Target, a GyrI-like domain-containing protein from unclassified Acutalibacter: MLTENAVIERVHLDTPIYMTGLSLVSSGLPPAFESLGLLWDRFHNNGSIPYTVDPPVEIGVSINNKDYLVGCQTFIQGQGSGLTSFTIPVGDYIKGSFSAGSFGELVDERLQTIWEDISRWAGEHGIVLSDSFSVEVYPQNTVDLERPEMYCLCPIKGTDL
Starting binder, a 63-residue minibinder: SLPSARDLFRGANIFKGDPEILRSMIATIEAAGVDFSNPESLTEEEKRLYRAYEFIKKILARL

A model of the two together, with the target as the first chain:
């Protein structure tokens, strides 16, 4: 059974999604679970990032199973010394959308199980996923909502960096 | 104090194709010294850690 209130669907991204932030590699942090909270803290303390979309959107990207990039969606590509930019390419994705009764439940439970649901759904539909990156999208101020929601994108093979 | 189950789950998904990183995470959980043999007797924090432990082992087993 899929996670409660989860929607899994194949989508085509017609325009790229731009983001700017910090990565483990560019921050000199090791590829370890202990680095993840440190990275988010550094990003949130970095000050404002120019050209962020309104309302704001935060994005996390796993790259090649070793780097992790956290940042804000921007409406233009690339900027700023000391920052890392990433472009989520045009192409085909499996999108998993979900909500929970708290931000803790969203991140600690639902986010962690959605990847298995996406993988299972893709297999049932004969779809091969790319392993090169994966995307977490946090729409505006999800932490403060009574029923926070977010979505993930997993690229289909052929949609590559 | 116990390792963060949240960060362990996130790390498991972020690094899921790297068996050395996953094995290091398992070692960190085991070093915490929690007895998982009776899951019904665990605190809520320990239960979350147990779920992270099982999740990481499951991912690692598929590689």
């Amino acid at each position: 059974m899929l996670t409660e209130n989860a929607v899994i669907e194949r989508v085509h991204l017609d325009t790229p999604i731009y983001m700017t932030g910090l990565s483990l590699v560019s921050s000199g942090l090791p590829p370890a679970f202990e680095s993840l909270g440190l990275l988010w803290d550094r990003f949130h303390n970095n000050g404002s990032i120019p050209y962020t979309v309104d309302p704001p959107v935060e994005i996390g990207v796993s790259i090649n199973n070793k780097d992790y990039l956290v940042g804000c969606q921007t409406f233009i590509q690339g900027q700023g010394s000391g920052l890392t930019s990433f472009t989520i390419p045009v192409g085909d994705y499996i999108k998993g959308s979900f909500s929970a009764g708290s931000f803790g439940e969203l991140v600690d439970e639902r986010l962690q199980t959605i990847w298995e649901d996406i993988s299972r759904w893709a297999g049932e539909h004969g779809i091969v996923l790319s392993d090169s990156f994966s995307v977490e999208v946090y729409p505006q101020n999800t932490v403060d909502l009574e029923r926070p929601e977010m979505y993930c994108l997993c690229p289909i093979k052929g949609t590559d960096l | 104090s116990l390792p963060s189950a949240r960060d362990l789950f996130r790390g498991a998904n972020i690094f899921k194709g790297d068996p050395e990183i996953l094995r290091s995470m398992i070692a960190t959980i085991e070093a915490a010294g929690v007895d998982f043999s009776n899951p019904e007797s665990l605190t809520e924090e320990e239960k979350r850690l147990y779920r992270a432990y099982e999740f990481i082992k499951k991912i690692l087993a598929r590689l």
Every structure here, and every verdict of better or worse, is computed from models of the interface; no affinity has been measured.

The first mutant carries two mutations, p.Arg10Phe in the binder's first helix and p.Asp18Gly in the loop after it. The modelled interaction gets much weaker. In the working design, Arg10 forms a salt bridge with target Glu136, hydrogen-bonds to target Tyr68 and Tyr138, and packs against target Val107; Phe10 keeps none of this and only touches target Leu111. Asp18 pairs with target Lys66, and Gly18 makes no lasting contact. Binder Pro3 and Ile21 also lose their contacts with target Phe33 and Pro31. The likely reason is the loss of two charged side chains that face opposite charges. The working design is unchanged.

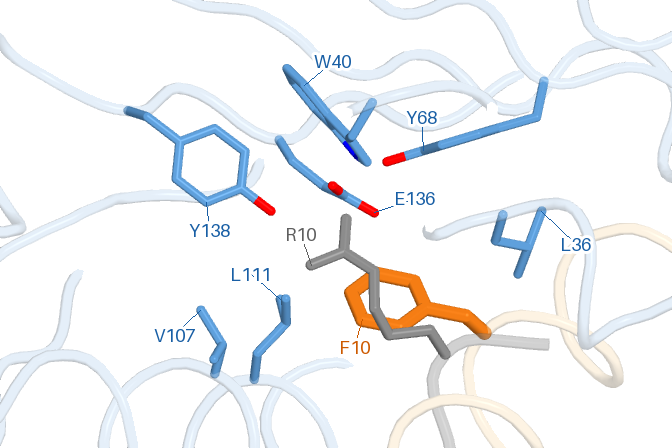
Binder mutation p.Arg10Phe, with the old side chain in gray, the new one in orange and target residues Tyr68, Val107, Leu111, Glu136 and Tyr138 among those in blue. Here and below, any dashes link polar atoms that lie close in one sampled model; the text follows the consensus of the predictions, so the two can differ.

The next mutant combines p.Asn13Gln, at the end of the first helix, with p.Phe15Met, in the loop that follows. It is expected to be a far weaker binder. Asn13 hydrogen-bonds to target Gln112 and packs on target Trp115; Gln13 keeps only the packing. Phe15 sits among target Leu24, Pro31, Ala32 and Lys66, whereas Met15 leaves them for target Phe33. New backbone hydrogen bonds from binder Ile14 and Lys16, to target Lys66 and Asn65, do not make up the difference. Perhaps flexible methionine fills the space of a flat aromatic ring poorly. The starting binder remains the working design.

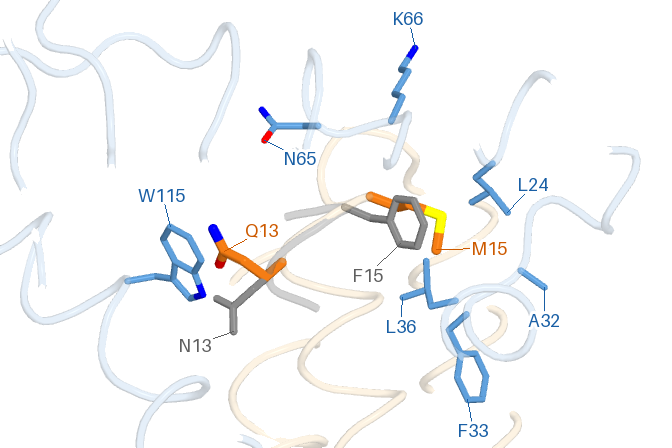
Binder mutations p.Asn13Gln and p.Phe15Met near target Leu24, Ala32, Phe33, Lys66 and Trp115.

Now take p.Ile14Lys in the first helix together with p.Arg62Glu in the third. This pair is disfavored by the calculation, plainly though not drastically. Ile14 packs on target Leu36, Ser62 and Tyr68, and its backbone hydrogen-bonds to target Ser62. Lys14 gives up Leu36 and the backbone bond but gains a salt bridge with target Glu136. Meanwhile, binder Arg10 loses its own salt bridge with Glu136, and its hydrogen bond to Tyr68. The two positive side chains probably compete for one acid. Arg62 pairs with target Glu116, a partner that Glu62 cannot have. Neither mutation is kept.

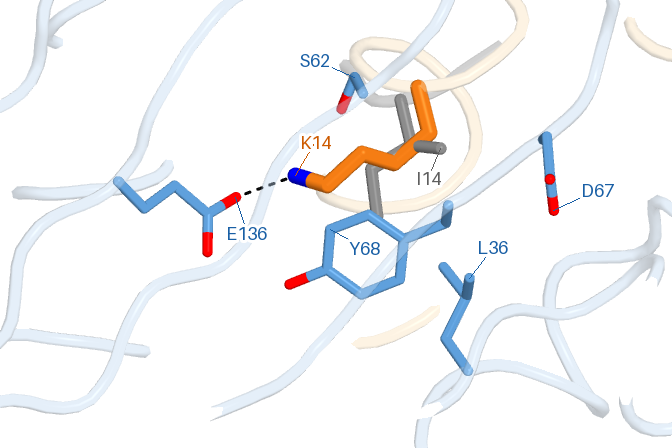
Binder mutation p.Ile14Lys near target Leu36, Ser62, Tyr68 and Glu136.

The following mutant has p.Pro3Ile, in the loop before the first helix, and p.Thr28Met, in the second helix. It is predicted to bind much worse. Pro3 and Thr28 both pack on target Phe33. Ile3 loses that contact, while Met28 keeps it and adds target Glu34. Binder Arg10 also drops its hydrogen bond to target Tyr68. Isoleucine is as nonpolar as proline, so greasiness alone does not seem to hold position 3 in place. The working design stands.

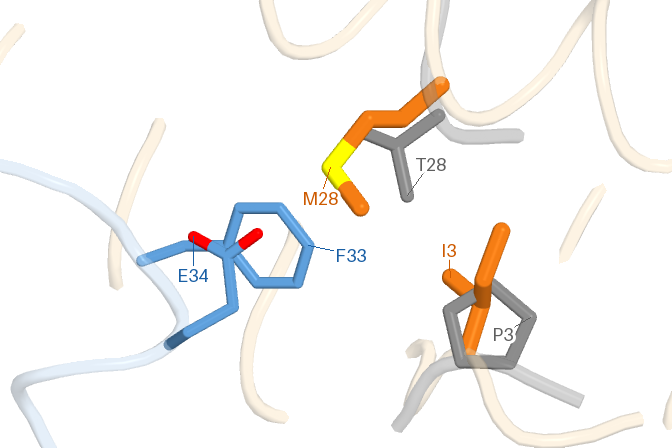
Binder mutations p.Pro3Ile and p.Thr28Met near target Phe33 and Glu34.

Two first-helix mutations come next, p.Arg6Met and p.Leu8Trp. Together they are expected to reduce affinity sharply. Arg6 forms a salt bridge with target Asp108 and also packs on target Val107; Leu8 packs on target Phe33. The model no longer places the mutant reliably, so its new contacts cannot be read. Methionine has no charge to offer Asp108, which may be part of the cost. Both mutations are dropped.

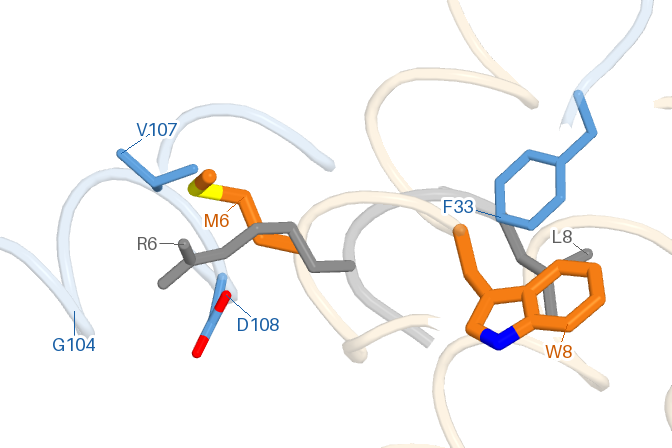
Binder mutations p.Arg6Met and p.Leu8Trp near target Phe33, Val107 and Asp108.

In the loop after the first helix, p.Phe15Lys is paired with p.Lys16Leu. The modelled interaction becomes far weaker, and the position of the mutant is uncertain. Phe15 has the four target neighbors seen before, while Lys16 makes only slight contact with target Asn65 and Ser134. A lysine at 15 would bring positive charge toward target Lys66 and into a largely nonpolar site, a plausible reason for the loss. The working design does not change.

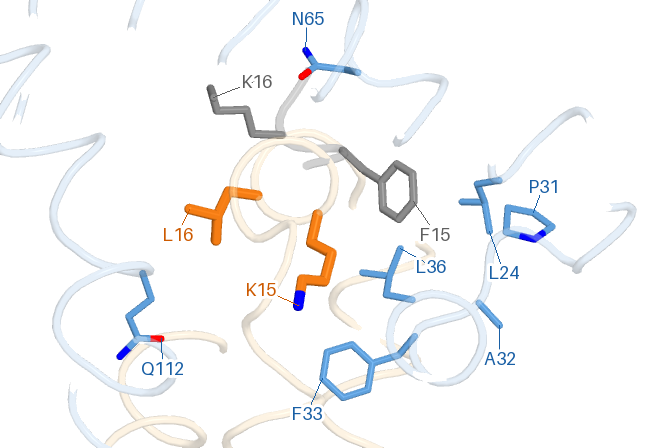
Binder mutations p.Phe15Lys and p.Lys16Leu near target Leu24, Pro31, Ala32 and Asn65.

The next mutant returns to p.Leu8Trp, this time with p.Ile21Val in the second helix. Once more the calculation disfavors it strongly. Leu8 packs on target Phe33 and Ile21 on target Pro31, but no dependable arrangement emerges for their replacements. The contacts therefore cannot say which mutation does the harm, although p.Leu8Trp has now fared badly with two different partners. Neither is carried forward.

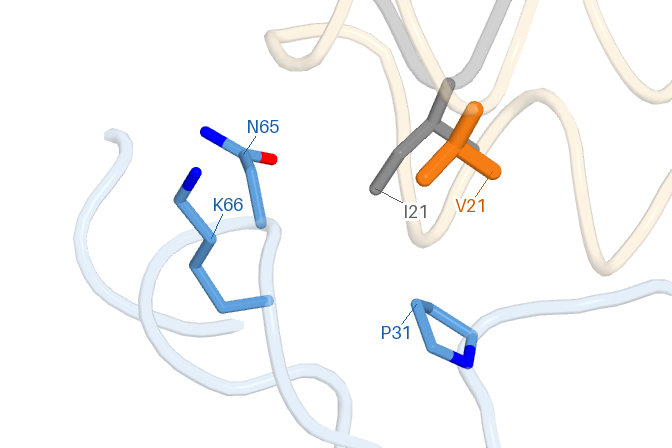
Binder mutation p.Ile21Val near target Pro31, Asn65 and Lys66.

Consider p.Ser4Thr, just before the first helix, with p.Phe15His. This mutant is predicted to be a much weaker binder. Ser4 only grazes target Phe33, and Thr4 has no lasting contact. His15 still packs on target Lys66 and its side chain hydrogen-bonds to the backbone of target Asn65, but target Leu24, Pro31 and Ala32 are lost. Binder Arg10 loses Tyr68 and Glu136, and binder Ile21 loses Pro31. Histidine is aromatic but polar, which probably suits the nonpolar neighbors less well. The working design is kept.

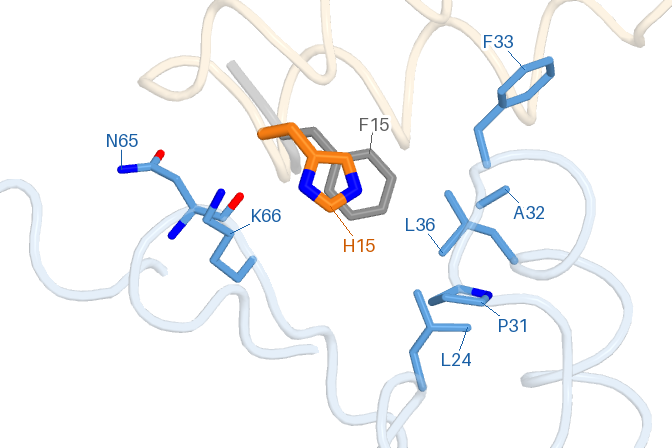
Binder mutation p.Phe15His near target Leu24, Pro31, Ala32, Asn65 and Lys66.

Next come p.Asp18Ile in the loop and p.Phe55Tyr in the third helix. Affinity is expected to fall steeply. Asp18 has its salt bridge with target Lys66, and Phe55 packs on target Glu116. The mutant's own interface is not modelled with confidence. Isoleucine cannot pair with a lysine's charge, so position 18 may account for some of the loss, but the two mutations are not separated. Both are set aside.

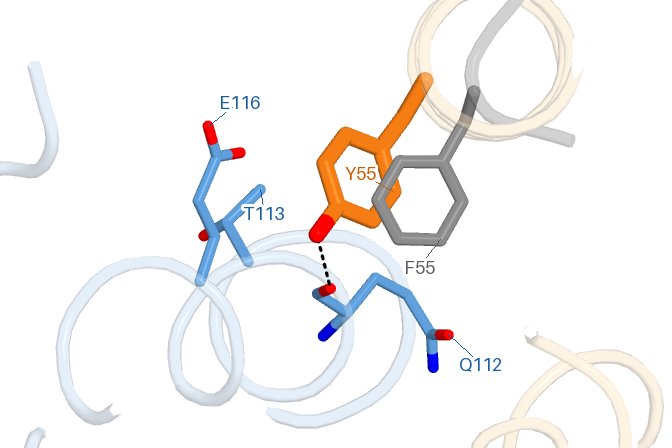
Binder mutation p.Phe55Tyr near target Gln112, Thr113 and Glu116.

Methionine returns at position 15 in a mutant with p.Phe15Met and p.Lys16Arg. It is predicted to bind far worse than the working design. Lys16 has little contact to lose and arginine keeps its charge, so the loss of the Phe15 ring is the likelier cause. That remains an inference, because the model gives no trustworthy view of the new contacts. The working design is as before.

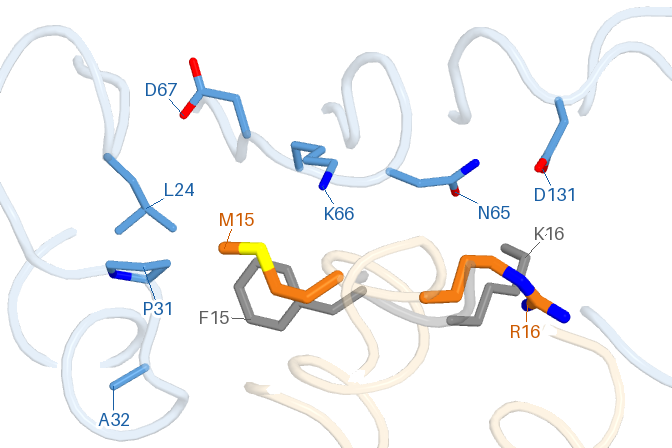
Binder mutations p.Phe15Met and p.Lys16Arg near target Leu24, Pro31, Ala32, Asn65 and Lys66.

Another pair is p.Leu8Ile with p.Phe15His. The modelled interaction weakens greatly, again without a reliable placement. Isoleucine matches leucine in size and polarity and differs only in shape, so the Leu8 change looks mild on paper. His15 has already accompanied one large loss, but this mutant cannot divide the blame. Nothing is carried forward.

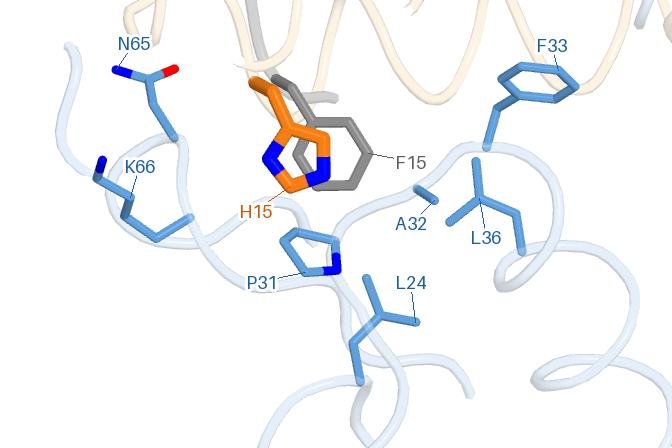
Binder mutation p.Phe15His near target Leu24, Pro31, Ala32, Phe33 and Lys66.

The mutant p.Ile14Val with p.Gly17Leu touches the end of the first helix and the loop. It is strongly disfavored by the calculation. In the working design, both residues use their backbones to hydrogen-bond to the target, Ile14 to Ser62 and Gly17 to Asn65. The mutant's contacts are unresolved. A bulky side chain in place of glycine may disturb this close approach, though the smaller valine could also contribute. The working design stays.

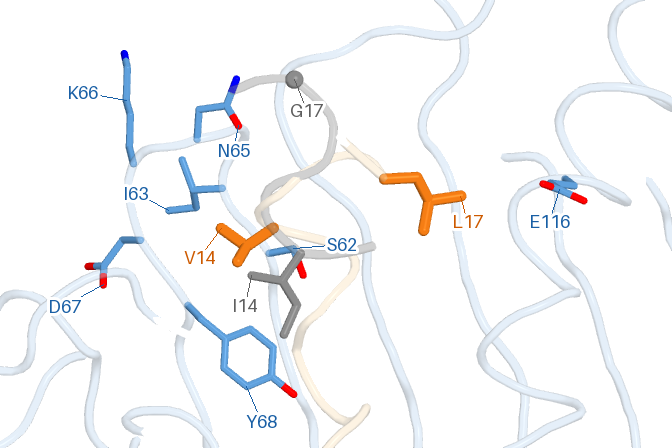
Binder mutations p.Ile14Val and p.Gly17Leu near target Ser62, Asn65, Lys66 and Tyr68.

Here p.Phe15Ala is joined by p.Arg51His in the third helix. The mutant is expected to be a far weaker binder. Phe15 has its usual nonpolar neighbors, and Arg51 forms a salt bridge with target Glu109. Alanine is too small to replace the phenylalanine ring, which probably matters, but the replacements are not placed with confidence. Both mutations are rejected.

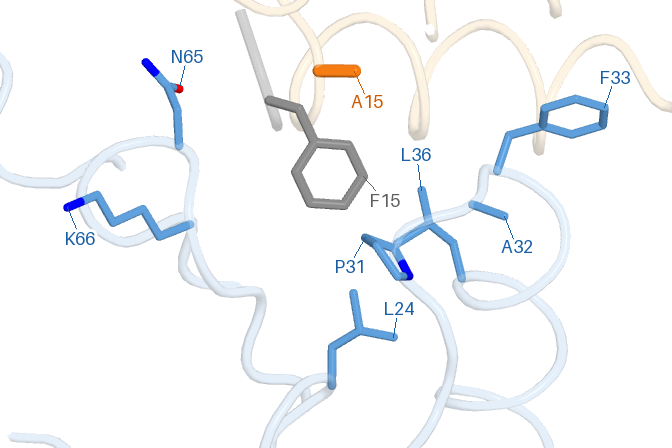
Binder mutation p.Phe15Ala near target Leu24, Pro31, Ala32, Phe33 and Lys66.

The next mutant has p.Phe9Met in the first helix and p.Phe55His in the third. It is predicted to bind better, and it becomes the new working design. Met9 packs on target Gln112 just as Phe9 does. His55 gives up the contact with target Glu116, binder Pro3 leaves target Phe33, and binder Arg6 leaves target Val107. The contacts listed do not explain the gain.

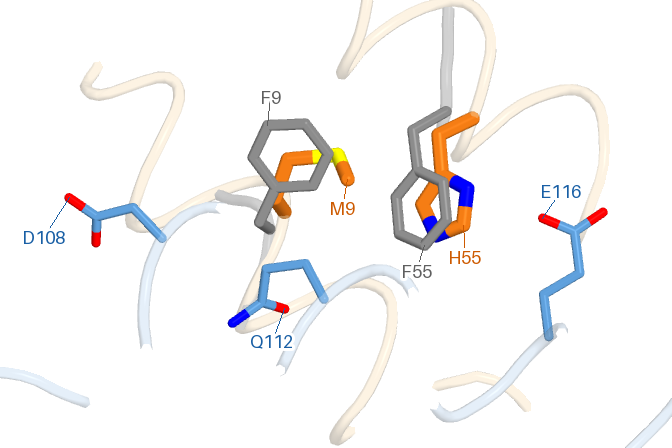
Binder mutations p.Phe9Met and p.Phe55His near target Asp108, Gln112 and Glu116.

Built on that design, a mutant adds p.Asp7Trp and p.Gly11Ala, both in the first helix. The pair is favored by the calculation, and both mutations join the working design. Asp7 packs only on target Phe33; Trp7 reaches Phe33, Leu36, Gly37 and Trp40 of the target. Ala11 now packs on target Phe33, which Gly11 only brushes along with Leu36, and binder Pro3 regains Phe33. A large aromatic side chain likely suits this mostly nonpolar patch better than an acid does.

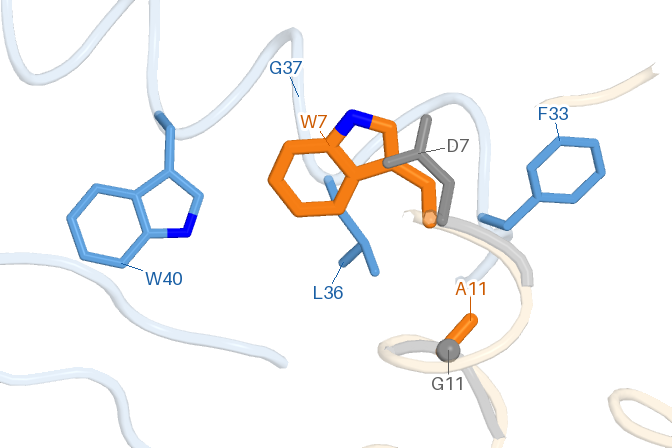
Binder mutations p.Asp7Trp and p.Gly11Ala near target Phe33, Leu36, Gly37 and Trp40.

Against this updated design, consider p.Pro3Asn and p.Asn13Glu. The modelled interaction gets much weaker. Asn3 loses target Phe33. Asn13 hydrogen-bonds to both the side chain and the backbone of target Gln112, while Glu13 keeps only the packing on target Trp115. Binder Phe15 also loses target Leu36, and Gly17 its backbone bond to target Asn65. New contacts from binder Ser4 to Phe33 and Ile14 to Ser62 do not compensate. The lost hydrogen bonds at 13 are a probable part of the cost. Neither mutation is kept.

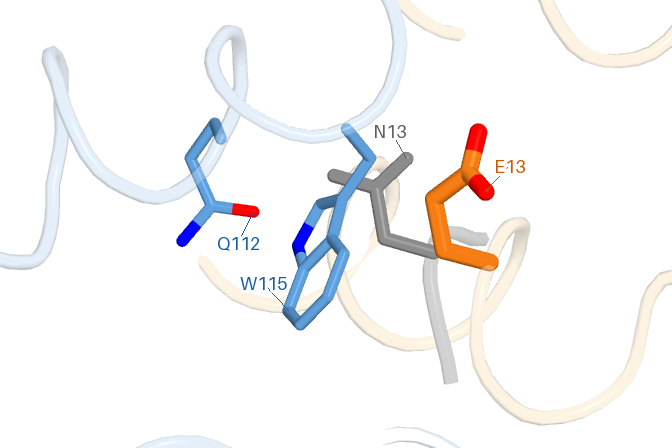
Binder mutation p.Asn13Glu near target Gln112 and Trp115.

Finally, p.Arg6Glu is combined with p.Ile14Glu in the first helix. A large drop in affinity is expected. Arg6 pairs with target Asp108, and Ile14 packs on target Leu36 and Tyr68 while its backbone bonds to target Ser62. The mutant is not placed confidently, but a glutamate facing Asp108 would set like charges against each other, a likely penalty. The working design is unchanged.

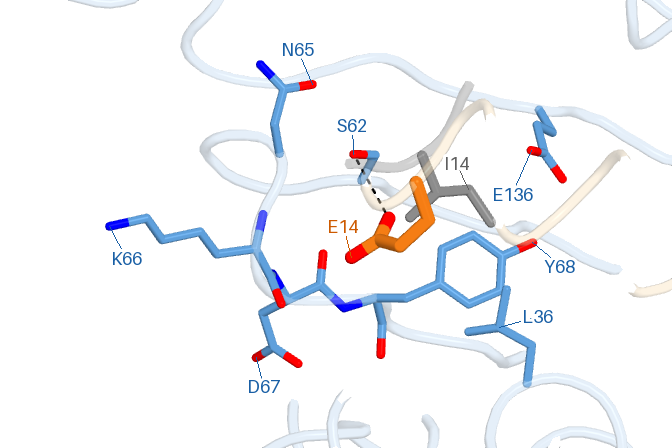
Binder mutation p.Ile14Glu near target Leu36, Ser62, Tyr68 and Glu136.

The overall best is therefore the design with p.Phe9Met, p.Phe55His, p.Asp7Trp and p.Gly11Ala, predicted to bind far better than the starting binder: SLPSARWLMRAANIFKGDPEILRSMIATIEAAGVDFSNPESLTEEEKRLYRAYEHIKKILARL

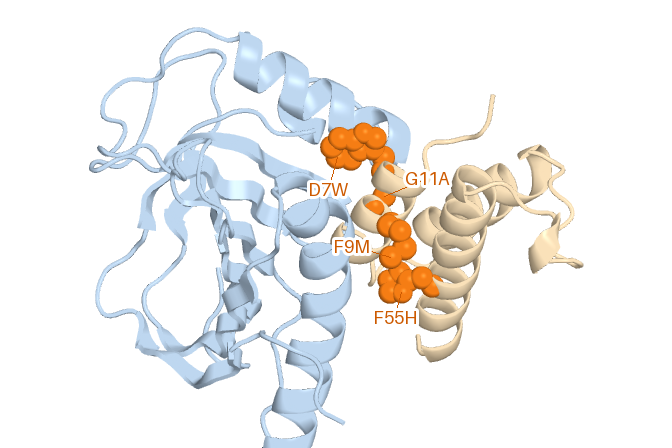
The whole final complex, with the target in pale blue, the binder in pale orange and the side chains that differ from the start as orange spheres.

What does this target want from a binder? The predictions favor a first helix and following loop that combine nonpolar packing with a few well-placed polar groups. Position 15 gives the most consistent lesson: phenylalanine is favored among target Leu24, Pro31, Ala32 and Lys66, and methionine, histidine, lysine and alanine all accompany large losses. At 14, isoleucine is favored over lysine, valine and glutamate. At 7, a broad aromatic such as tryptophan appears to suit the patch around target Phe33 and Trp40, though its gain arrives together with Ala11. Leucine at 8 and proline at 3 are also best left alone.

The charges should match. Arginine at 6 faces target Asp108, arginine at 10 faces Glu136, and aspartate at 18 faces Lys66; replacements that remove or reverse these charges all sit in weaker mutants. Asparagine at 13 suits target Gln112 better than the longer glutamine or glutamate, and glycine at 17 is the safer choice beside Asn65. Positions 9 and 55 accept change, at least as the pair methionine and histidine, for reasons the contacts leave open. Because every mutant carries two mutations, the evidence for any single position is shared with its partner, and it is firmest where different partners give the same result.